Substitutions in a minibinder against a Treponema hemerythrin-like protein

The surface covered by the binder was a largely helical face of a hemerythrin-like domain-containing protein from Treponema. It combined a patch of nonpolar side chains, edged by the lysines of the C-terminal helix, with a neighbouring stretch rich in acidic and polar residues. The structures and effects described here came from a computational model, and remain plausible predictions that no experiment has checked.

Target sequence: MRPVNYVKDDGQSSAFINEPKDFITWDPKLRTGIPDIDSEHENLVVLCNDFYKSLLQNKDTEDYHKVIRRTLERCLNYAAIHFEDEEKLMIAANYDNYRQHKAEHEGFKEKVQIAYTRINQITISEAIKFAHYLRNWIQNHIAYDDKLYIPALVNFLKSKATKPKE

Starting sequence of the 72-residue binder: NLLNADEAIDKAIELLRAYKRGDEEALREFRELIKKYREANEAPMLIYFYHLAQIFGVEVPEEEFRAPRRLQ

A model of the two together, with the target as the first chain:
């Protein structure tokens, strides 16, 4: 454990900022234990971090909107793949809350699609706010929603695996 | 050709049962089935195969269940 750096207010400045610089930090506690799902979650985190990084690095360039559009497109395309994989799992396992989970997927895709369509017309401040929306949504989805269907998946497979042939 | 989900799960279970009964060739066939779906980038089936292997207590390297990355 590293102690917080020495902080003594001697009347000159009380500002002490010790913040992580990562936009989304991949935390092992986010793991579902399913290799492909965990890999897809890491990829979403990477793409969201790339989007945020590209905003900060390109805000003053002529290529700004082109770069931002490309990184957001990658995020949208990969999210669609990930959501399809999860939805197939939930359908095959007869997950009770499948429709609610799918609705969350559709809502996220719709919001990213709207931002993508308007990317040439938004300000840097609006783009940064959208990046924070992506961050919060992805973290909450990975931390809570995706872990809810796993017990249903496991029970489904155990049922098939333990039934004797008739 | 790829089987549908139910057929693929049933095939994997058949192979894993045969392996646990002493059919050593069945493990190789199971790993070939995994490879076929991995090469087809069928992540949902890889997830099912992974959990089935866990249920049967059959060790297969975790890396074999990973679909190719699709970052573009």
């Amino acid at each position: 454990m590293r102690p917080v750096n020495y902080v003594k207010d001697d009347g000159q400045s009380s500002a002490f900022i010790n913040e992580p610089k990562d936009f989304i930090t991949w935390d092992p506690k986010l793991r579902t234990g399913i290799p492909d799902i965990d890999s897809e979650h890491e990829n979403l985190v990477v793409l969201c971090n790339d989007f945020y990084k590209s905003l900060l690095q390109n805000k003053d360039t002529e290529d700004y909107h082109k770069v931002i559009r490309r990184t957001l497109e990658r995020c949208l395309n990969y999210a669609a793949i990930h959501f399809e994989d999860e939805e197939k799992l939930m359908i095959a396992a007869n997950y009770d809350n499948y429709r609610q989970h799918k609705a969350e997927h559709e809502g996220f895709k719709e919001k990213v699609q709207i931002a993508y369509t308007r990317i040439n017309q938004i300000t840097i401040s609006e783009a940064i706010k959208f990046a924070h929306y992506l961050r919060n949504w992805i973290q909450n989805h990975i931390a809570y929603d995706d872990k809810l269907y796993i017990p249903a998946l496991v029970n489904f497979l155990k049922s098939k695996a333990t039934k004797p042939k008739e | 050709n790829l089987l549908n989900a139910d057929e693929a799960i049933d095939k994997a279970i058949e192979l894993l049962r045969a392996y646990k009964r002493g059919d050593e060739e069945a493990l190789r066939e199971f790993r070939e089935l995994i490879k076929k779906y991995r090469e087809a980038n069928e992540a949902p089936m890889l997830i099912y195969f992974y959990h089935l292997a866990q249920i049967f207590g059959v060790e297969v390297p975790e890396e074999e269940f990973r679909a190719p990355r699709r970052l573009q």

The binder's third helix lay across the nonpolar patch, formed by target I34, L89, L153, V154 and L157. Its first helix met target K160 and A161, while its C-terminal loop ran past target P35 and D36 towards Y78. Each round altered the best design so far, called the template, and was judged against it. Substitutions always refer to the binder.

The first round made I9F in the first helix, where isoleucine rested against target F156, L157 and K160. The variant was predicted to bind more weakly. The model could not place it on the target with confidence, so its contacts were unknown, but a rigid ring may have been too bulky for this position.

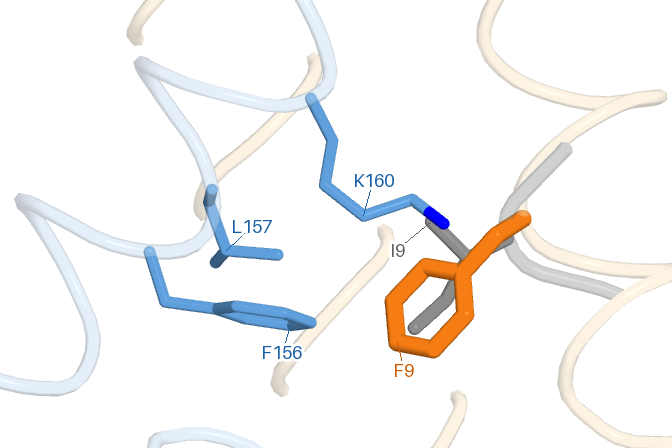
Binder substitution I9F beside target F156, L157 and K160, with the old side chain in gray, the new one in orange and target residues in blue. Throughout, dashed lines are the polar contacts of just the one model drawn; the text counts only contacts that most of the models share.

Round 2 introduced P44F in the third helix, replacing a proline that touched target D85, K88 and L89. Predicted binding was essentially unchanged. Phenylalanine kept K88 and L89 but not D85. Binder R66 gained a hydrogen bond to target S39, while binder Y48 lost its bond to the target L89 backbone and its contact with F156, so gains and losses may have cancelled.

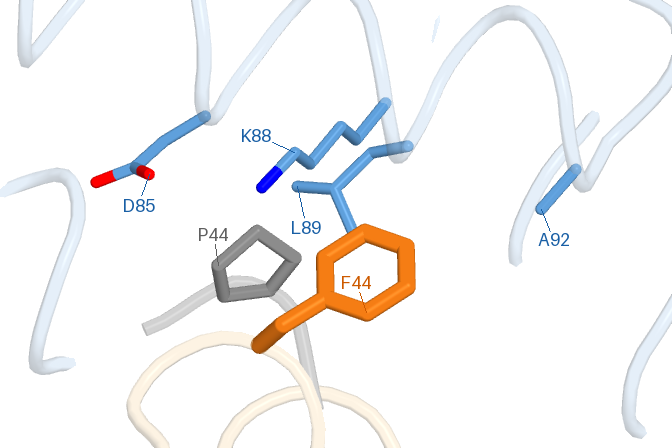
P44F with target D85, K88, L89 and A92.

In round 3, R66Y replaced a loop arginine lying against target P35. The prediction put the variant level with the template. Tyrosine lay against the same proline, suggesting that this contact did not need a positive charge.

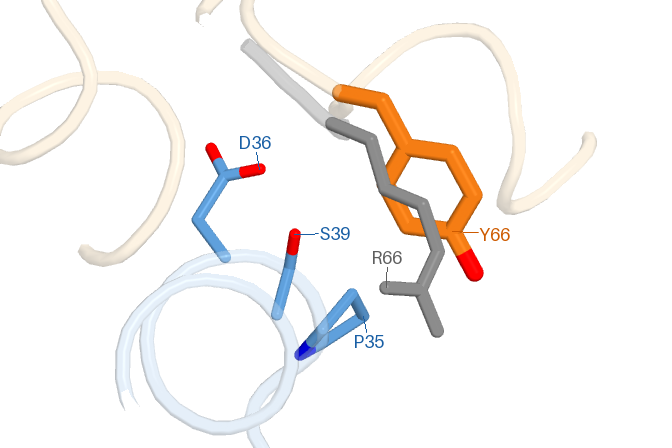
R66Y with target P35, D36 and S39.

Round 4 tested L52K, at a third-helix leucine in contact with target L157. The variant came out far behind in the prediction, and no reliable binding arrangement emerged. Burying a charged amine against a leucine, with nothing to replace the water around it, was probably costly.

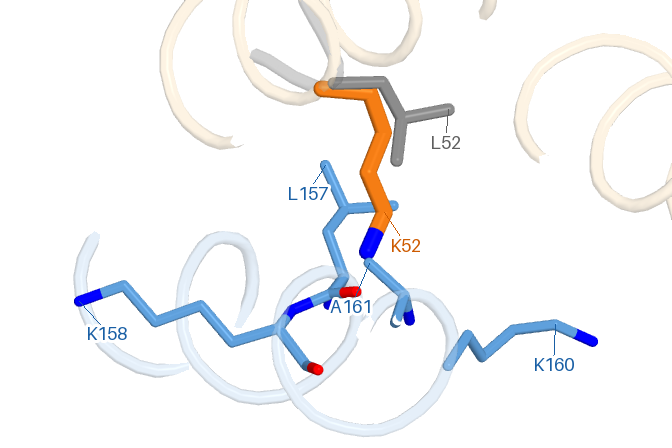
L52K, laid onto the earlier design's pose, with target L157, K158, K160 and A161.

R17E followed in round 5. This first-helix arginine had formed hydrogen bonds to the backbone of target A161 and K163. The substitution was predicted to impair binding, and the binder's placement was again uncertain. Arginine can donate hydrogen bonds to the carbonyls exposed at the end of a helix, whereas glutamate cannot, which may explain the loss despite the target lysines nearby.

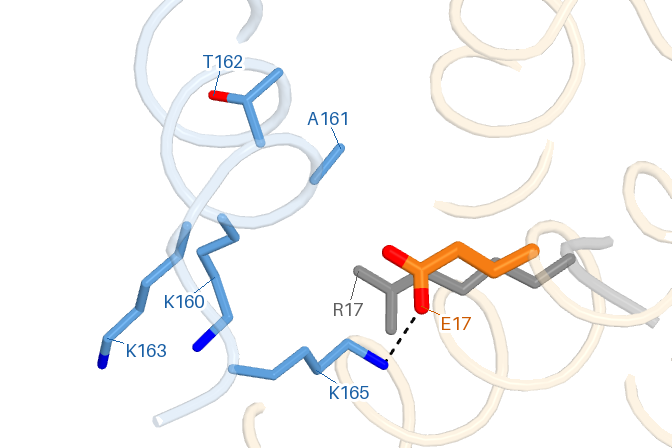
R17E with target K160, A161, T162, K163 and K165.

Round 6 combined H51L and L52W in the third helix. The histidine sat among target I34, L153, V154 and L157, and the leucine touched L157. The pair was predicted to bind much more tightly and became the template. L51 met the same residues as the histidine, plausibly suiting that oily pocket better than a polar ring. W52 kept the L157 contact and added a hydrogen bond to its backbone. Elsewhere, binder R66 bonded to target S39, binder I9 left target F156 and L157, and binder D10 lost its salt bridge to target K160. This round alone could not divide the credit between the substitutions.

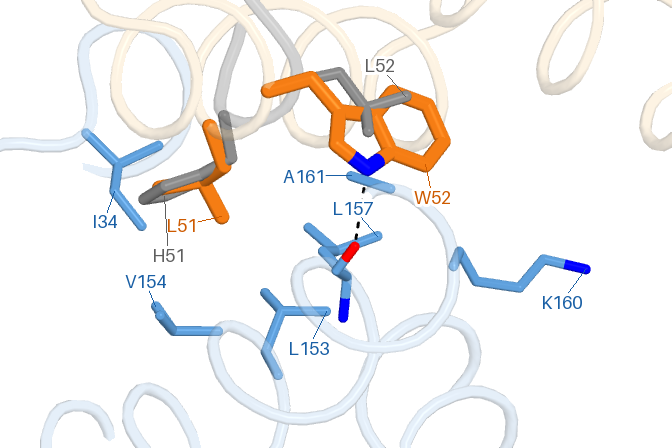
H51L and L52W with target I34, L153, V154, L157, K160 and A161.

In round 7, A67M altered a loop alanine whose backbone was hydrogen-bonded to target D36. It scored below the template in predicted binding. The backbone bond survived, but methionine added no contact, and binder L71 came away from target Y78. The longer side chain may have disturbed the path of the loop.

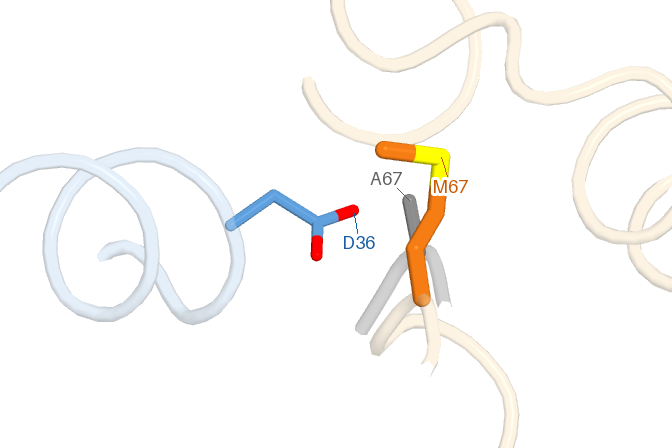
A67M with target D36.

Round 8 made P44V, at a proline that in the current template touched only target D85. This was predicted to improve binding greatly, and it was carried forward with H51L and L52W. Valine reached both D85 and K88, although binder Y48 lost target L153 and binder L51 lost target V154. These contacts hardly explained so large a gain. A compact, branched side chain may have fitted better than either proline or the phenylalanine tried on the earlier template.

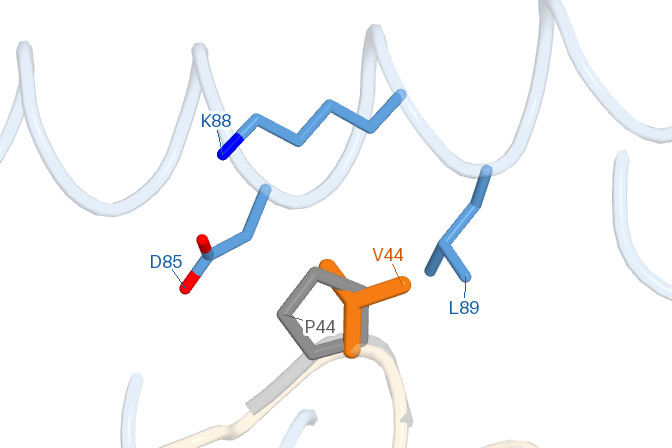
P44V with target D85, K88 and L89.

Round 9 tested I13T, where the first helix leaned on target K160 and A161. Much weaker binding was predicted. Threonine held no lasting contact with the target, and binder W52 took up K160 and A161 while losing its bond to the target L157 backbone. The shorter, more polar side chain probably could not cover the alanine and the lysine's hydrocarbon stem as isoleucine had.

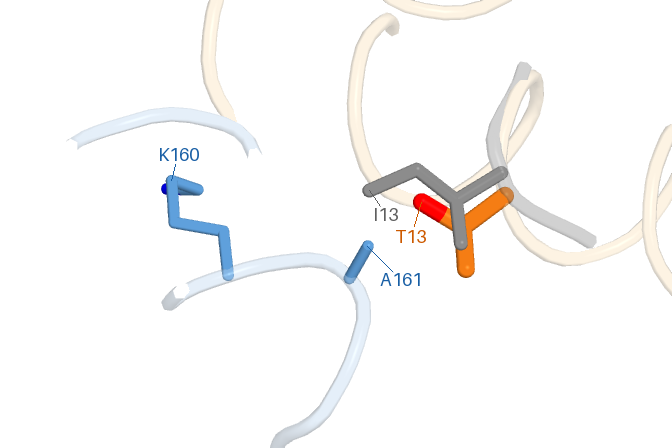
I13T with target K160 and A161.

The substitution in round 10 was D10E, at a first-helix aspartate that by then formed a salt bridge with target K165. It made no appreciable difference to the prediction. Glutamate found no stable partner, binder R17 lost its bond to target K163, binder R69 left target I81, and the backbone bond to target R74 passed from binder Q72 to L71. The exposed salt bridge apparently contributed little.

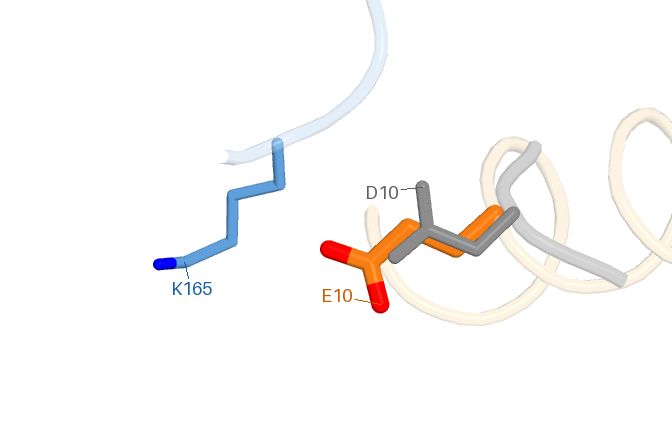
D10E with target K165.

Round 11 paired A43G with L71M. The third-helix alanine only grazed target D36, E40 and D85, whereas the loop leucine lay against target N43, V46, L47 and Y78. The variant scored about the same as the template in the model. Glycine brushed D36, and methionine retained L47 and Y78. Additions elsewhere, including a salt bridge from binder R70 to target E40, may have offset the lost contacts.

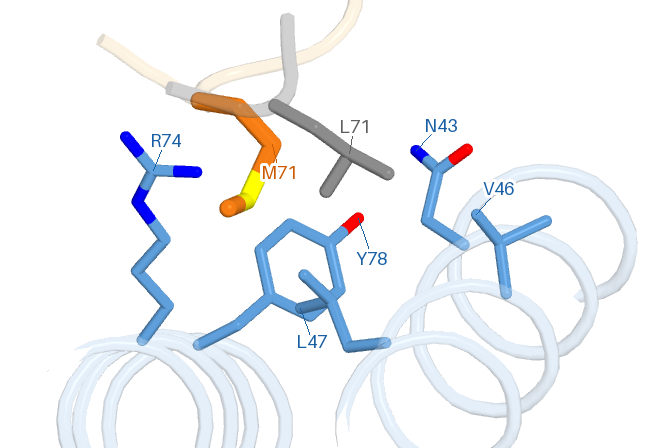
L71M with target N43, V46, L47, R74 and Y78.

Round 12 made F65Y and R69I in the loop. The phenylalanine was in marginal contact with target D36, while the arginine touched target I81, formed a salt bridge with D85 and bonded through its backbone to N43. Predicted binding neither rose nor fell appreciably. Tyrosine remained marginal, isoleucine settled against target S39 and N43, and binder L71 lost target N43, V46 and L47. That so much could shift to so little effect suggested an adaptable loop.

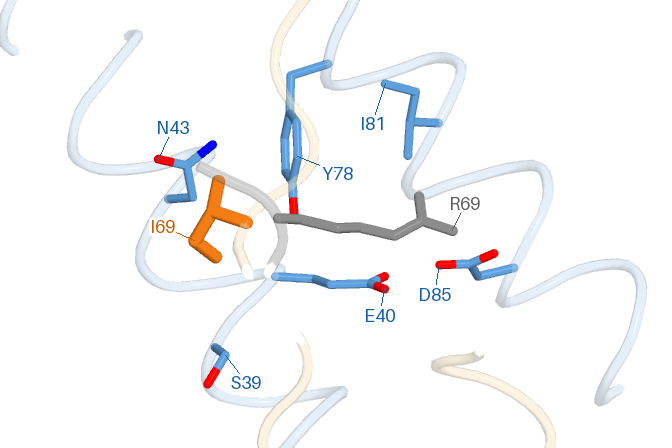
R69I with target S39, E40, N43, Y78, I81 and D85.

In round 13, F56P replaced a third-helix residue resting on target A161, and R69E reversed the charge of the arginine paired with target D85. Together they were predicted to impair binding severely. Neither new residue stayed in contact with the target, and binder I13, R17 and W52 each lost an interaction with its C-terminal region. Proline could have distorted the helix, and glutamate could have been repelled by target E40 and D85, but the two effects were not separated.

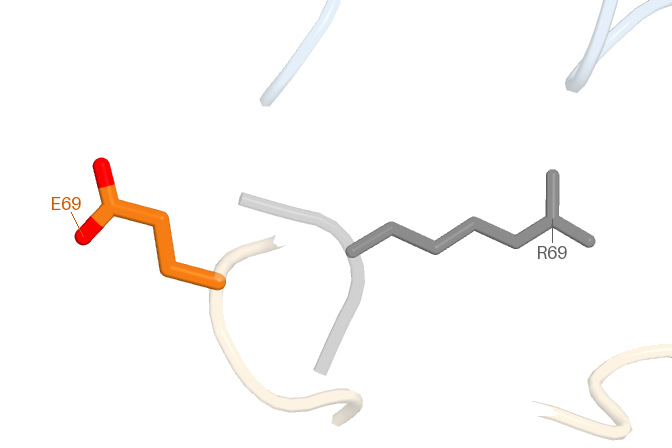
R69E, with the old binder laid onto the new pose and no target residue close enough to be drawn.

Round 14 introduced I55S, where the third helix met target L157 and K158. The variant came out behind in the prediction. Serine only skimmed K158 and no longer reached L157, so it probably left part of the nonpolar patch uncovered. New contacts from binder I9 to target K160 and binder F65 to target P35 evidently did not compensate.

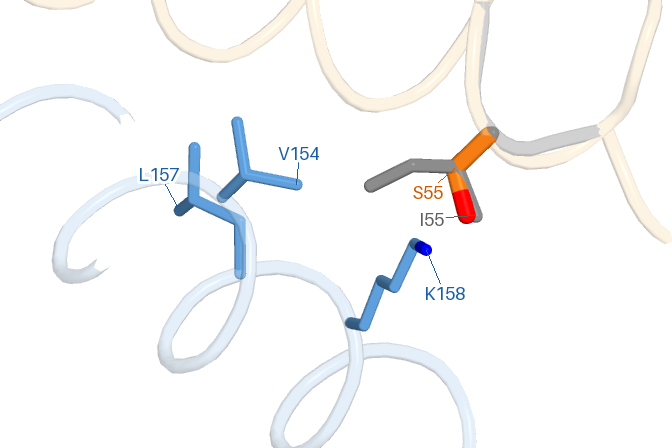
I55S with target V154, L157 and K158.

Round 15 combined A43I and Y48R. The alanine sat loosely near target D36, E40 and D85, and the tyrosine lay on target L89 and L157. This design was predicted to bind far more weakly. Isoleucine touched D36, arginine reached only target A92, and binder I13 lost target K160 and A161. Exchanging an aromatic ring for a charge between the leucines was a likely cause, although crowding by the isoleucine could not be excluded.

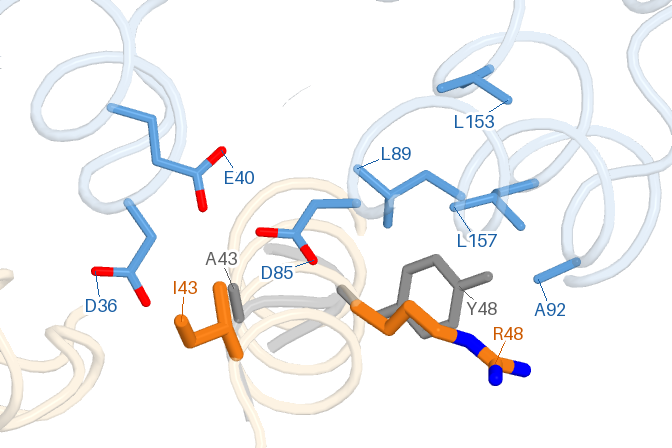
Y48R and A43I with target D36, E40, D85, L89, A92, L153 and L157.

In round 16, W52L restored the original leucine in place of the tryptophan that touched target L157 and bonded to its backbone. The variant was predicted to bind more tightly and became the template. Leucine kept the side-chain contact without the hydrogen bond. Binder D6 formed a salt bridge with target K160, binder Y48 regained target L153, and binder F65 met target P35. The smaller residue may have let the helices seat more closely. The result also pointed to H51L as the source of the gain in round 6, although it was never tested alone on the starting design.

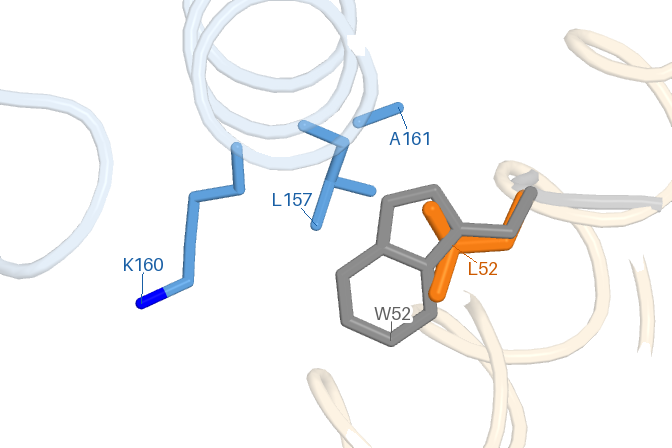
W52L with target L157, K160 and A161.

This was the best design overall. It differed from the start only by P44V and H51L, and it scored far above the start in predicted binding, with a confidently modelled interface.

Final sequence: NLLNADEAIDKAIELLRAYKRGDEEALREFRELIKKYREANEAVMLIYFYLLAQIFGVEVPEEEFRAPRRLQ

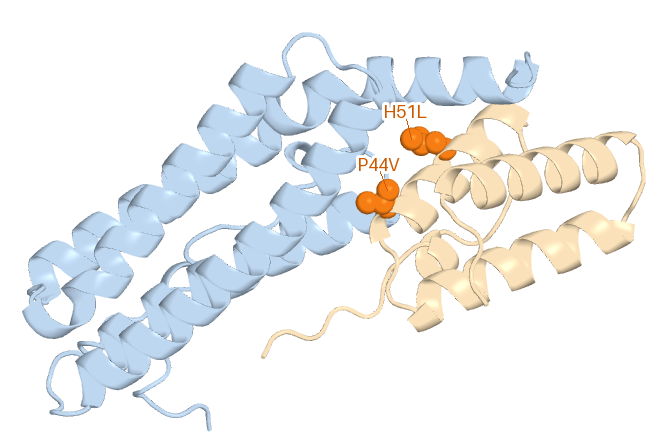
The whole final complex, with the target in pale blue, the binder in pale orange and side chains that differ from the start as orange spheres.

Taken together, the predictions favored a binder that covered target I34, L89, L153, V154 and L157 with closely fitting, largely nonpolar side chains from its third helix. Leucine was preferred at binder positions 51 and 52, isoleucine at 55 and compact valine at 44, beside target D85 and K88. I47 and Y48 completed this core, though I47 was never varied and Y48 only in a pair. Against the target's C-terminal helix, the model favored isoleucine at binder positions 9 and 13 and a hydrogen-bond donor, arginine, at 17. Position 10 and much of the loop were more tolerant, and individual salt bridges there seemed dispensable.

The predictions argued against a charge at binder position 52, small polar residues at 13 and 55, an acid at 17, and extra bulk at 9, 52 and 67. With less certainty, because they were tested only in pairs, they also discouraged proline at 56, glutamate at 69, isoleucine at 43 and arginine at 48.